# Substitutions in a minibinder against a DUF4180 domain-containing protein

Target, a DUF4180 domain-containing protein from Bacteroidota: MQIKAHKVQNKEIAEIVSDEIILKTKDDALDLMGSLYYQGFEKIILHEKDISPSFFDLKSGFAGEVLQKFSNYRMQLAIVGDFEKYTSKALRDFIYECNKGKLVNFVSSVSFAID

Starting minibinder, 89 residues: SIEKGIEVAERRVSEILAEATGPAGRREAKVQVLDIVELFERTFGKPEAAEANARLLREAKEAIEKNFDEGFDPDRILSAVLDFLRSVQ

Structure prediction before any mutation:
């Protein structure tokens, strides 16, 4: 796992670059957040391919757990990927509602994730 | 480094306390401050010190909760946070 740092308008953003799935459990989210939060990063960028498919199955409850933690720490998350491939109405509505805010966003490129 | 982590935590807690307004804002701030100290111990605590750190964290949470609930005192809250962060092994 490598961290690619982005600094935009004095905001420190951490892009996670990985060849493996790095977010599989709530404990993985806490470990990632702790390591980045206390280095001063305010936002994390994850690539969809590095996140367990269970995140995108809302019945698993995994997405809700992760978002709750990011909310509690006021840490922003952007997930970069292709979300048009998902056909579940519940997931599409969830992504739409998240994208109205700034806490967690689902975007098509790193450039959109930066802001 | 743990030293950088303490600096970040101090800044973040200070911001949370400065923004806490009214009973609802203070309740939200309490949750956030408690989460910050938990995450700090998880991040920097050594496995061989887990029992000692768990005791320190419990005591810190009690002190933090008291200074939120018994006459909201930001200076005492921040002091309790910093004392804990510096004690993590």
């Amino acid at each position: 796992m490598q961290i690619k740092a982005h600094k935009v308008q004095n905001k420190e953003i951490a892009e996670i670059v990985s060849d493996e799935i790095i977010l599989k459990t709530k404990d993985d989210a806490l470990d990632l957040m702790g390591s980045l939060y206390y280095q001063g990063f305010e936002k994390i960028i994850l690539h969809e391919k590095d996140i367990s498919p269970s995140f995108f199955d809302l019945k698993s409850g995994f997405a809700g757990e992760v978002l709750q933690k990011f909310s509690n720490y006021r840490m922003q998350l952007a997930i970069v990927g292709d979300f048009e491939k998902y056909t579940s109405k519940a997931l599409r509505d969830f992504i739409y509602e998240c994208n109205k805010g700034k806490l967690v966003n689902f975007v098509s490129s790193v450039s959109f994730a930066i802001d | 480094s743990i030293e950088k982590g303490i600096e970040v935590a101090e800044r973040r807690v200070s911001e949370i306390l400065a923004e806490a307004t009214g009973p609802a804002g203070r309740r939200e701030a309490k949750v956030q401050v408690l989460d910050i100290v938990e995450l700090f111990e998880r991040t920097f605590g050594k496995p061989e010190a887990a029992e000692a750190n768990a005791r320190l964290l419990r005591e810190a949470k009690e002190a933090i909760e008291k200074n939120f609930d018994e006459g909201f005192d930001p200076d005492r809250i921040l002091s309790a946070v910093l004392d804990f962060l510096r004690s993590v092994q």

The target's site is mostly helical. L30, G34, Y37, Y38 and Y73 form a largely nonpolar patch, accompanied by acidic D27 and D31, polar N72, basic K69 and a loop arginine, R74. The binder meets this surface with helices 1 and 2.

All structures and binding effects described here are computed, and none is measured. Each mutant is compared with its parent, the best design so far, and substitutions carry forward only where stated.

## Helix 2 and the neighboring start of helix 1

Is predicted binding to the target increased, decreased or unchanged by L39Y? Decreased. In the parent, L39 on helix 2 lies against target L30, G34, Y37, Y38 and Y73. Tyrosine reaches target M33 and K69 and hydrogen-bonds to the backbone of L30 and G34, but loses Y37. Among other shifts, binder Q32 and D35 lose their hydrogen bonds to target R74 and N72. The larger ring may make its new contacts at the expense of its neighbors' fit.

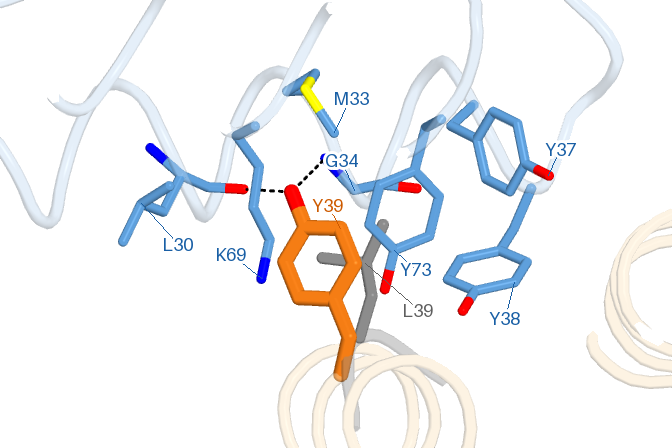
Binder L39Y, with the old side chain in gray, the new one in orange, and target L30, M33, G34, Y37, Y38, K69 and Y73 in blue. Dashes in these pictures mark polar contacts in a single prediction; the description keeps to bonds found in a majority of the models.

Is the effect of D35F on modelled affinity positive, negative or null? Roughly null, and the parent stays. D35 on helix 2 rests against target N72 and Y73 and hydrogen-bonds to N72. Phenylalanine touches both residues but cannot make that bond, so its broader surface may just offset the loss.

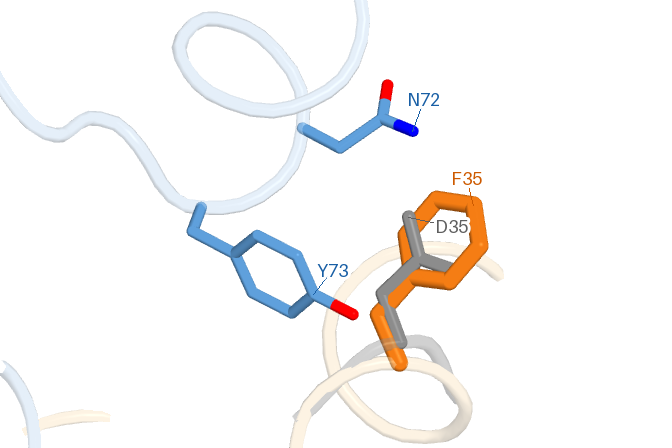
Binder D35F with target N72 and Y73.

Do L39I and R42F together strengthen predicted binding? No, it gets much weaker. On the parent's helix 2, L39 occupies the nonpolar patch, while R42 forms salt bridges with target D27 and D31 and leans on L30. The mutant cannot be placed reliably on the target. Phenylalanine has no charge to offer the acids, and isoleucine branches closer to the backbone than leucine, but the two effects cannot be separated.

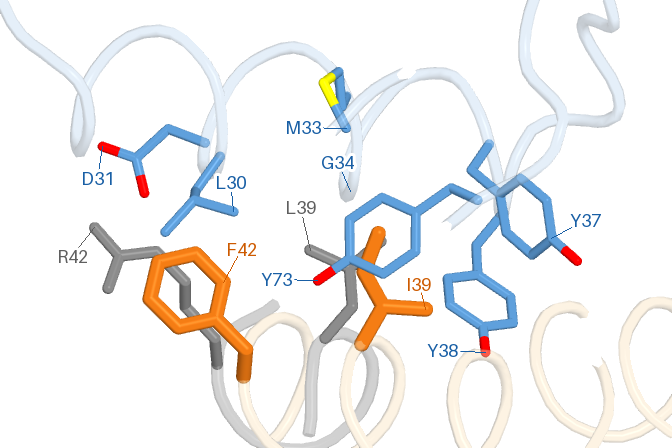
Binder L39I and R42F with target L30, D31, M33, G34, Y37, Y38 and Y73.

Does G5Y leave computed binding increased, decreased or unchanged? Decreased. G5 on helix 1 only grazes target Y38. Tyrosine packs against that ring, but binder T43 loses its own contact with it, and binder I36 trades target Y37 for Y73. Filling the apparent gap seems to disturb the packing of helix 2.

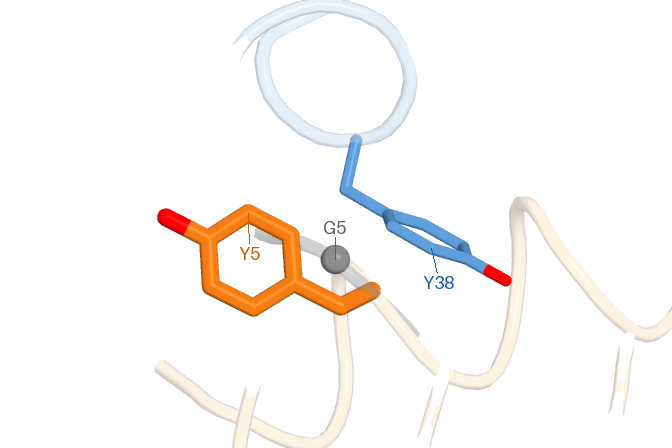
Binder G5Y with target Y38.

Is the combined effect of Q32K and D35T on predicted affinity positive, negative or null? Negative. In the parent, these helix 2 residues hydrogen-bond to target R74 and N72, respectively. The mutant's bound position is uncertain, so its contacts are unknown. Lysine could repel the arginine, and threonine could fit poorly beside the asparagine, but neither is tested alone.

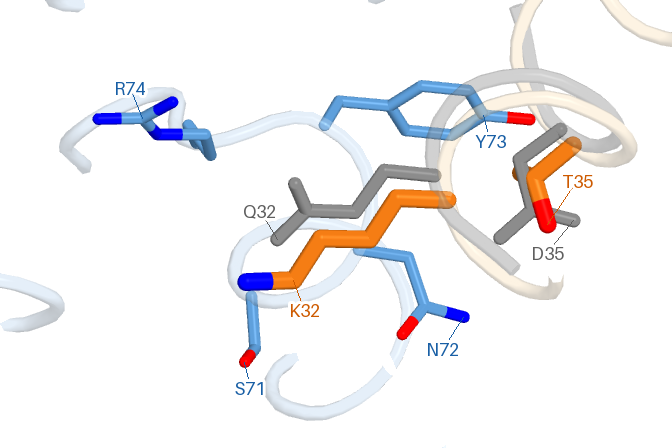
Binder Q32K and D35T with target S71, N72, Y73 and R74.

Is L39E expected to strengthen binding? No, predicted binding gets much weaker, and no dependable arrangement of the complex emerges. The parent's leucine sits among the target's L30, G34 and tyrosine rings. A carboxylate there would probably have to shed its water with little in return.

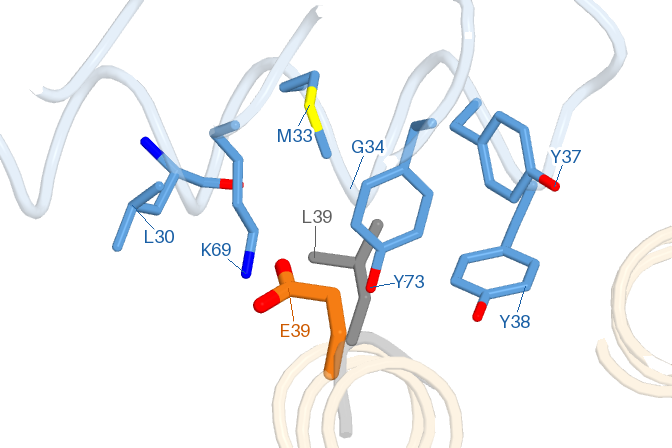
Binder L39E with target L30, M33, G34, Y37, Y38, K69 and Y73.

With G5W, is modelled binding increased, decreased or unchanged? Decreased. Tryptophan replaces the glycine at the edge of target Y38, and the resulting complex is too uncertain to inspect. Taken with G5Y, this suggests that binder position 5 has little room for a large ring.

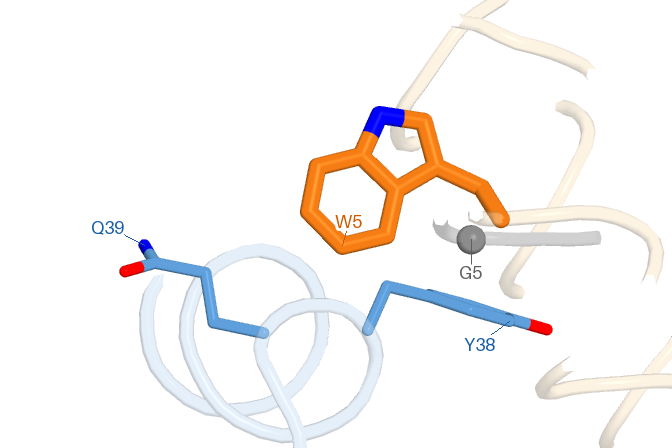
Binder G5W with target Y38 and Q39.

## The polar contacts around the target's tyrosines

Is the effect of E19D on computed affinity positive, negative or null? Strongly positive, and this mutant becomes the parent. Both acids at this helix 1 position form a salt bridge with target R74, but aspartate is one methylene shorter and less flexible. It may hold the arginine in a more favorable position, although the bridge alone does not explain so large a gain. Models of the new parent also show binder I16 against target R74 and binder D35 paired with target K69.

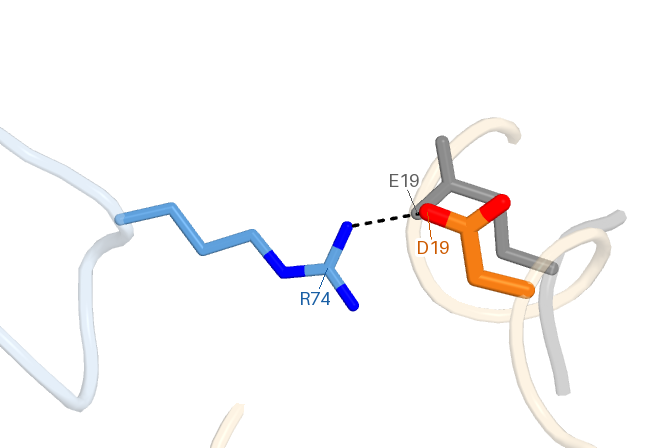
Binder E19D with target R74.

Does D35N strengthen predicted binding? No, it gets weaker. Asparagine has nearly the shape of aspartate without the charge, and the salt bridge to target K69 disappears. It still touches target Y73 and hydrogen-bonds to the backbone of N72. Meanwhile, target R74 leaves binder I16 and D19 and pairs with binder E28, which suggests that the acid at position 35 helps align this whole region.

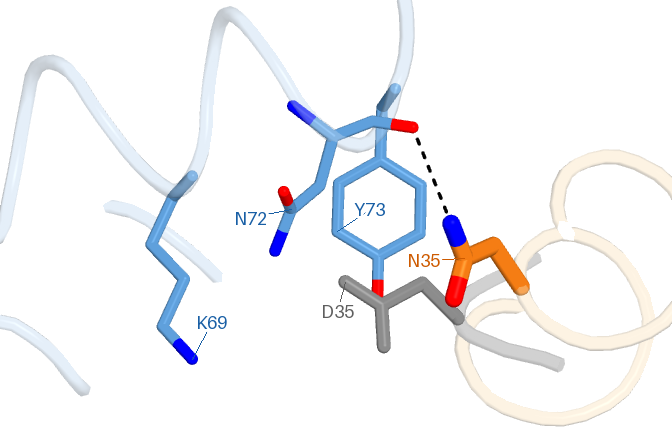
Binder D35N with target K69, N72 and Y73.

Is computed binding increased, decreased or unchanged by R12D together with D19E? Greatly decreased. R12 on helix 1 lies along target Y37 and hydrogen-bonds to the backbone of target R74. Aspartate touches and hydrogen-bonds to Y37 but loses the backbone link, while binder E19 keeps the salt bridge to R74. Binder V8 also parts from target Y38, and binder Q32 loses its bond to R74. Because D19E undoes an earlier gain, the loss cannot be assigned to R12D alone.

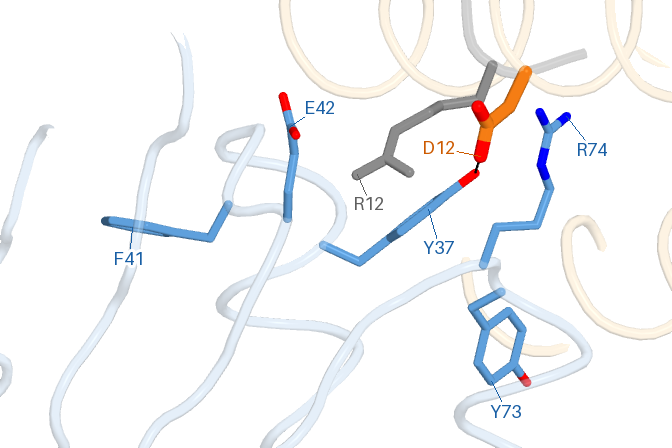
Binder R12D with target Y37, F41, E42, Y73 and R74.

Is the effect of K4R on predicted affinity positive, negative or null? Essentially null, so lysine stays. K4 on helix 1 merely brushes target Y38 and Q39, whereas arginine hydrogen-bonds to the backbone of Q39. At the rim of an interface, such a bond may be worth little more than the bonds to water it replaces.

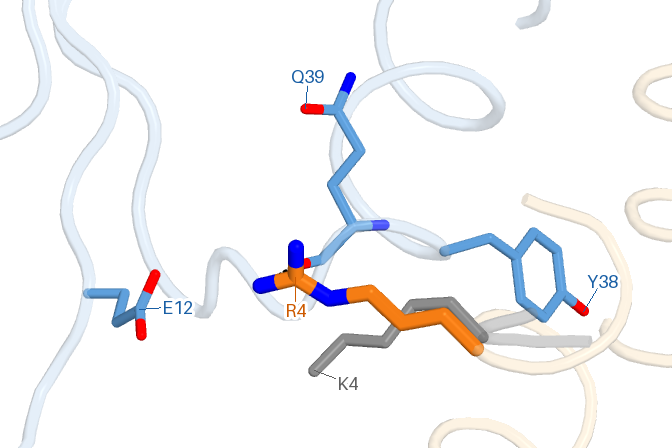
Binder K4R with target E12, Y38 and Q39.

Does D35I strengthen modelled binding? No, it gets much weaker. Isoleucine keeps contact with target Y73 but gives up both the salt bridge to K69 and the hydrogen bond to N72. Binder V8 separates from target Y37, and target R74 again exchanges binder I16 and D19 for E28. The damage appears to spread well beyond the substituted residue.

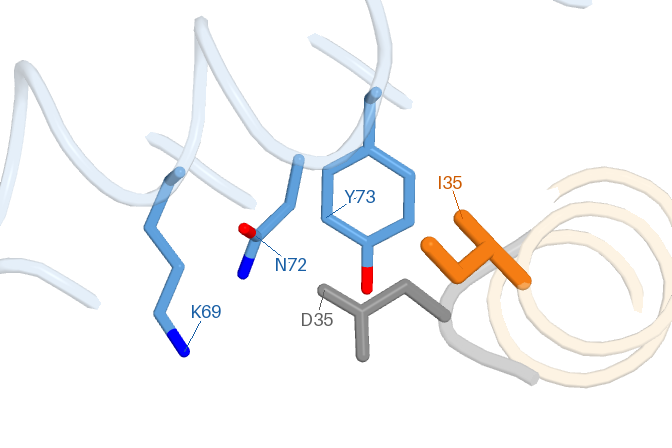
Binder D35I with target K69, N72 and Y73.

Do G5Y and D35L together leave predicted binding increased, decreased or unchanged? Greatly decreased. The tyrosine meets target Y38, and the leucine touches target N72 and Y73 without making the aspartate's polar bonds. Binder A9 and R12 gain contacts, but target R74 once more abandons binder I16 and D19. G5Y is unfavorable by itself in the starting design, so both substitutions may contribute.

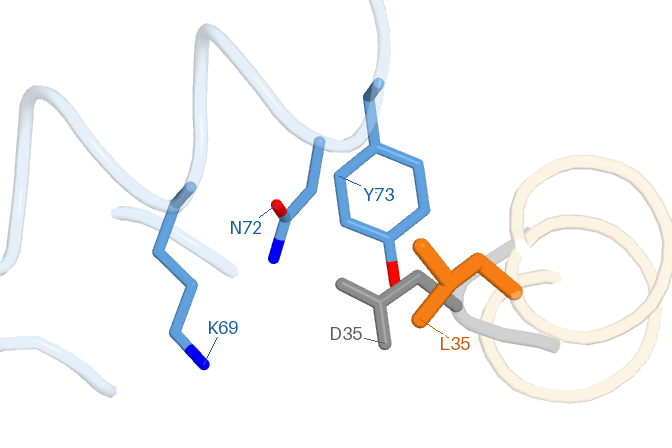
Binder D35L with target K69, N72 and Y73.

## The contact face and its surroundings

Is the joint effect of I6R and E28R on computed affinity positive, negative or null? Positive, and both pass into the new parent. Neither position 6 on helix 1 nor position 28 on helix 2 touches the target consistently, before or after, so contacts do not explain the gain. Removing binder E28 might stop it competing with D19 for target R74, but either substitution could be responsible.

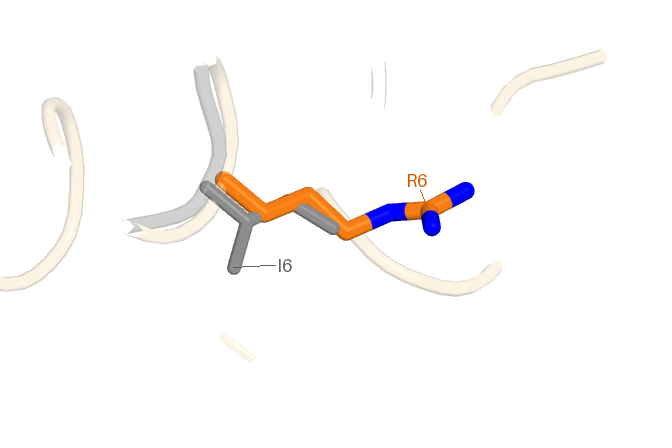
Binder I6R, with no target residue close enough to be drawn.

Does R12I strengthen predicted binding? No, it gets much weaker. In this parent, R12 lies against target Y37 and hydrogen-bonds to the backbone of target F41. Isoleucine keeps only the Y37 contact, and binder V8 and I36 both lose theirs with that ring. Arginine probably suits this spot because its long stem covers the tyrosine while its tip reaches backbone carbonyls, a combination neither isoleucine nor aspartate offers.

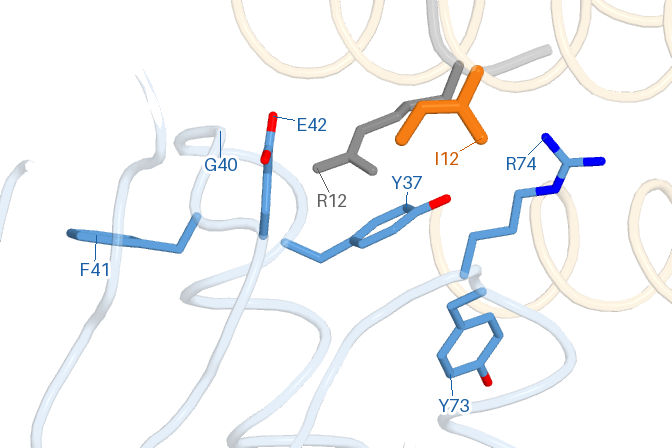
Binder R12I with target Y37, G40, F41, E42, Y73 and R74.

Is modelled binding increased, decreased or unchanged by D35V? Greatly decreased. Valine stays against target N72 and Y73 but loses the hydrogen bond to N72 and the salt bridge to K69. Farther along helix 2, the backbone of F40 loses its bond to target Y38, and T43 leaves target G34. The lost polar bonds are a plausible cause. D35F may be tolerated because its ring compensates, or because its parent lacks the K69 bridge to begin with.

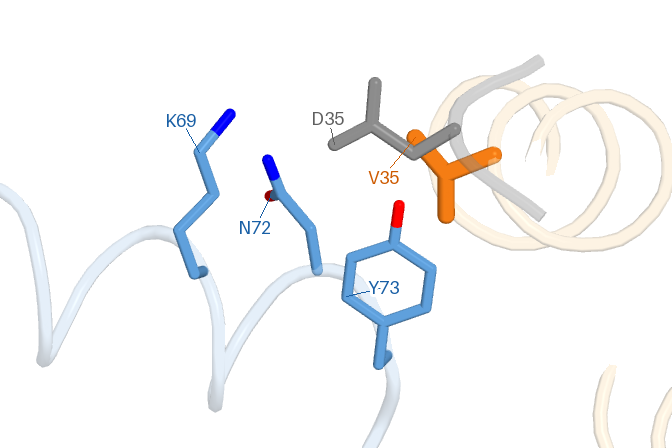
Binder D35V with target K69, N72 and Y73.

Is the effect of R86S on predicted affinity positive, negative or null? About null, and the parent is retained. Neither arginine nor serine at this helix 4 position makes lasting contact with the target, which fits the lack of an effect.

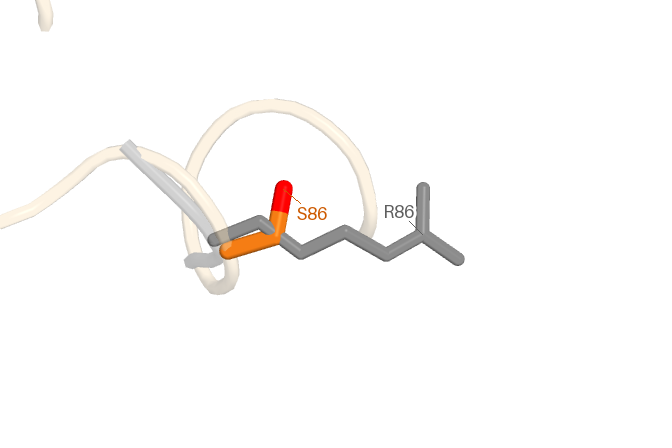
Binder R86S, with no target residue near enough to show.

Does L85A strengthen computed binding? Yes, it does, and the substitution is kept. Position 85, also on helix 4, has no regular partner on the target with either side chain. The backbone of binder F40 even loses its hydrogen bond to target Y38, so the contacts leave the gain unexplained. A smaller side chain might let the binder's own helices settle differently.

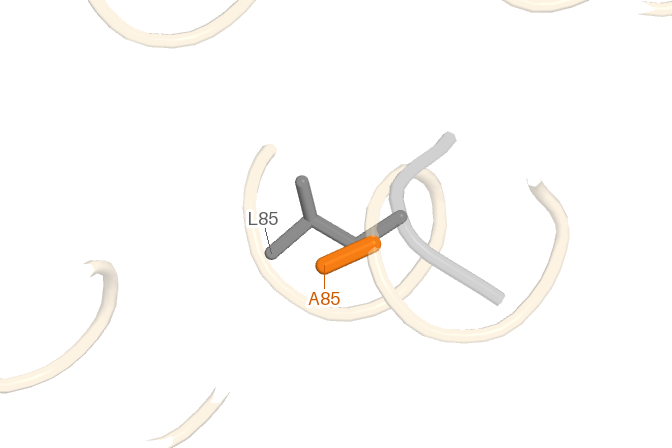
Binder L85A, with no target residue in drawing range.

## The whole interface

The best design carries I6R, E19D, E28R and L85A. It is predicted to bind far better than the starting design, and its interface is modelled with confidence.

Final sequence: SIEKGREVAERRVSEILADATGPAGRRRAKVQVLDIVELFERTFGKPEAAEANARLLREAKEAIEKNFDEGFDPDRILSAVLDFARSVQ

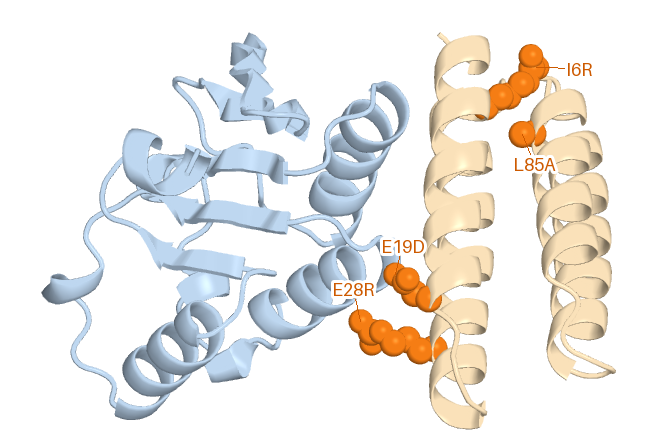
The final complex, with the target in pale blue, the binder in pale orange and the side chains that differ from the start as orange spheres.

The predictions favor a nonpolar center, with binder V8, I36, L39, F40, T43 and F44 covering the patch around target Y37 and Y38. Leucine suits position 39 better than bulky tyrosine or charged glutamate, and glycine suits position 5 better than a large ring.

Around that center, they favor specific polar partners: binder D19 for target R74, binder D35 for target K69 and N72, and binder R12 for target Y37 and the nearby backbone. Binder Q32, beside target N72 and R74, and binder R42, paired with target D27 and D31, also look worth keeping, although each is changed only in a double mutant. Away from the target, the predictions prefer alanine at 85 and the pair of arginines at 6 and 28, for reasons that remain unclear. They argue against shortening the side chain at 12, lengthening the acid at 19, or removing the charge at 35 once it pairs with target K69.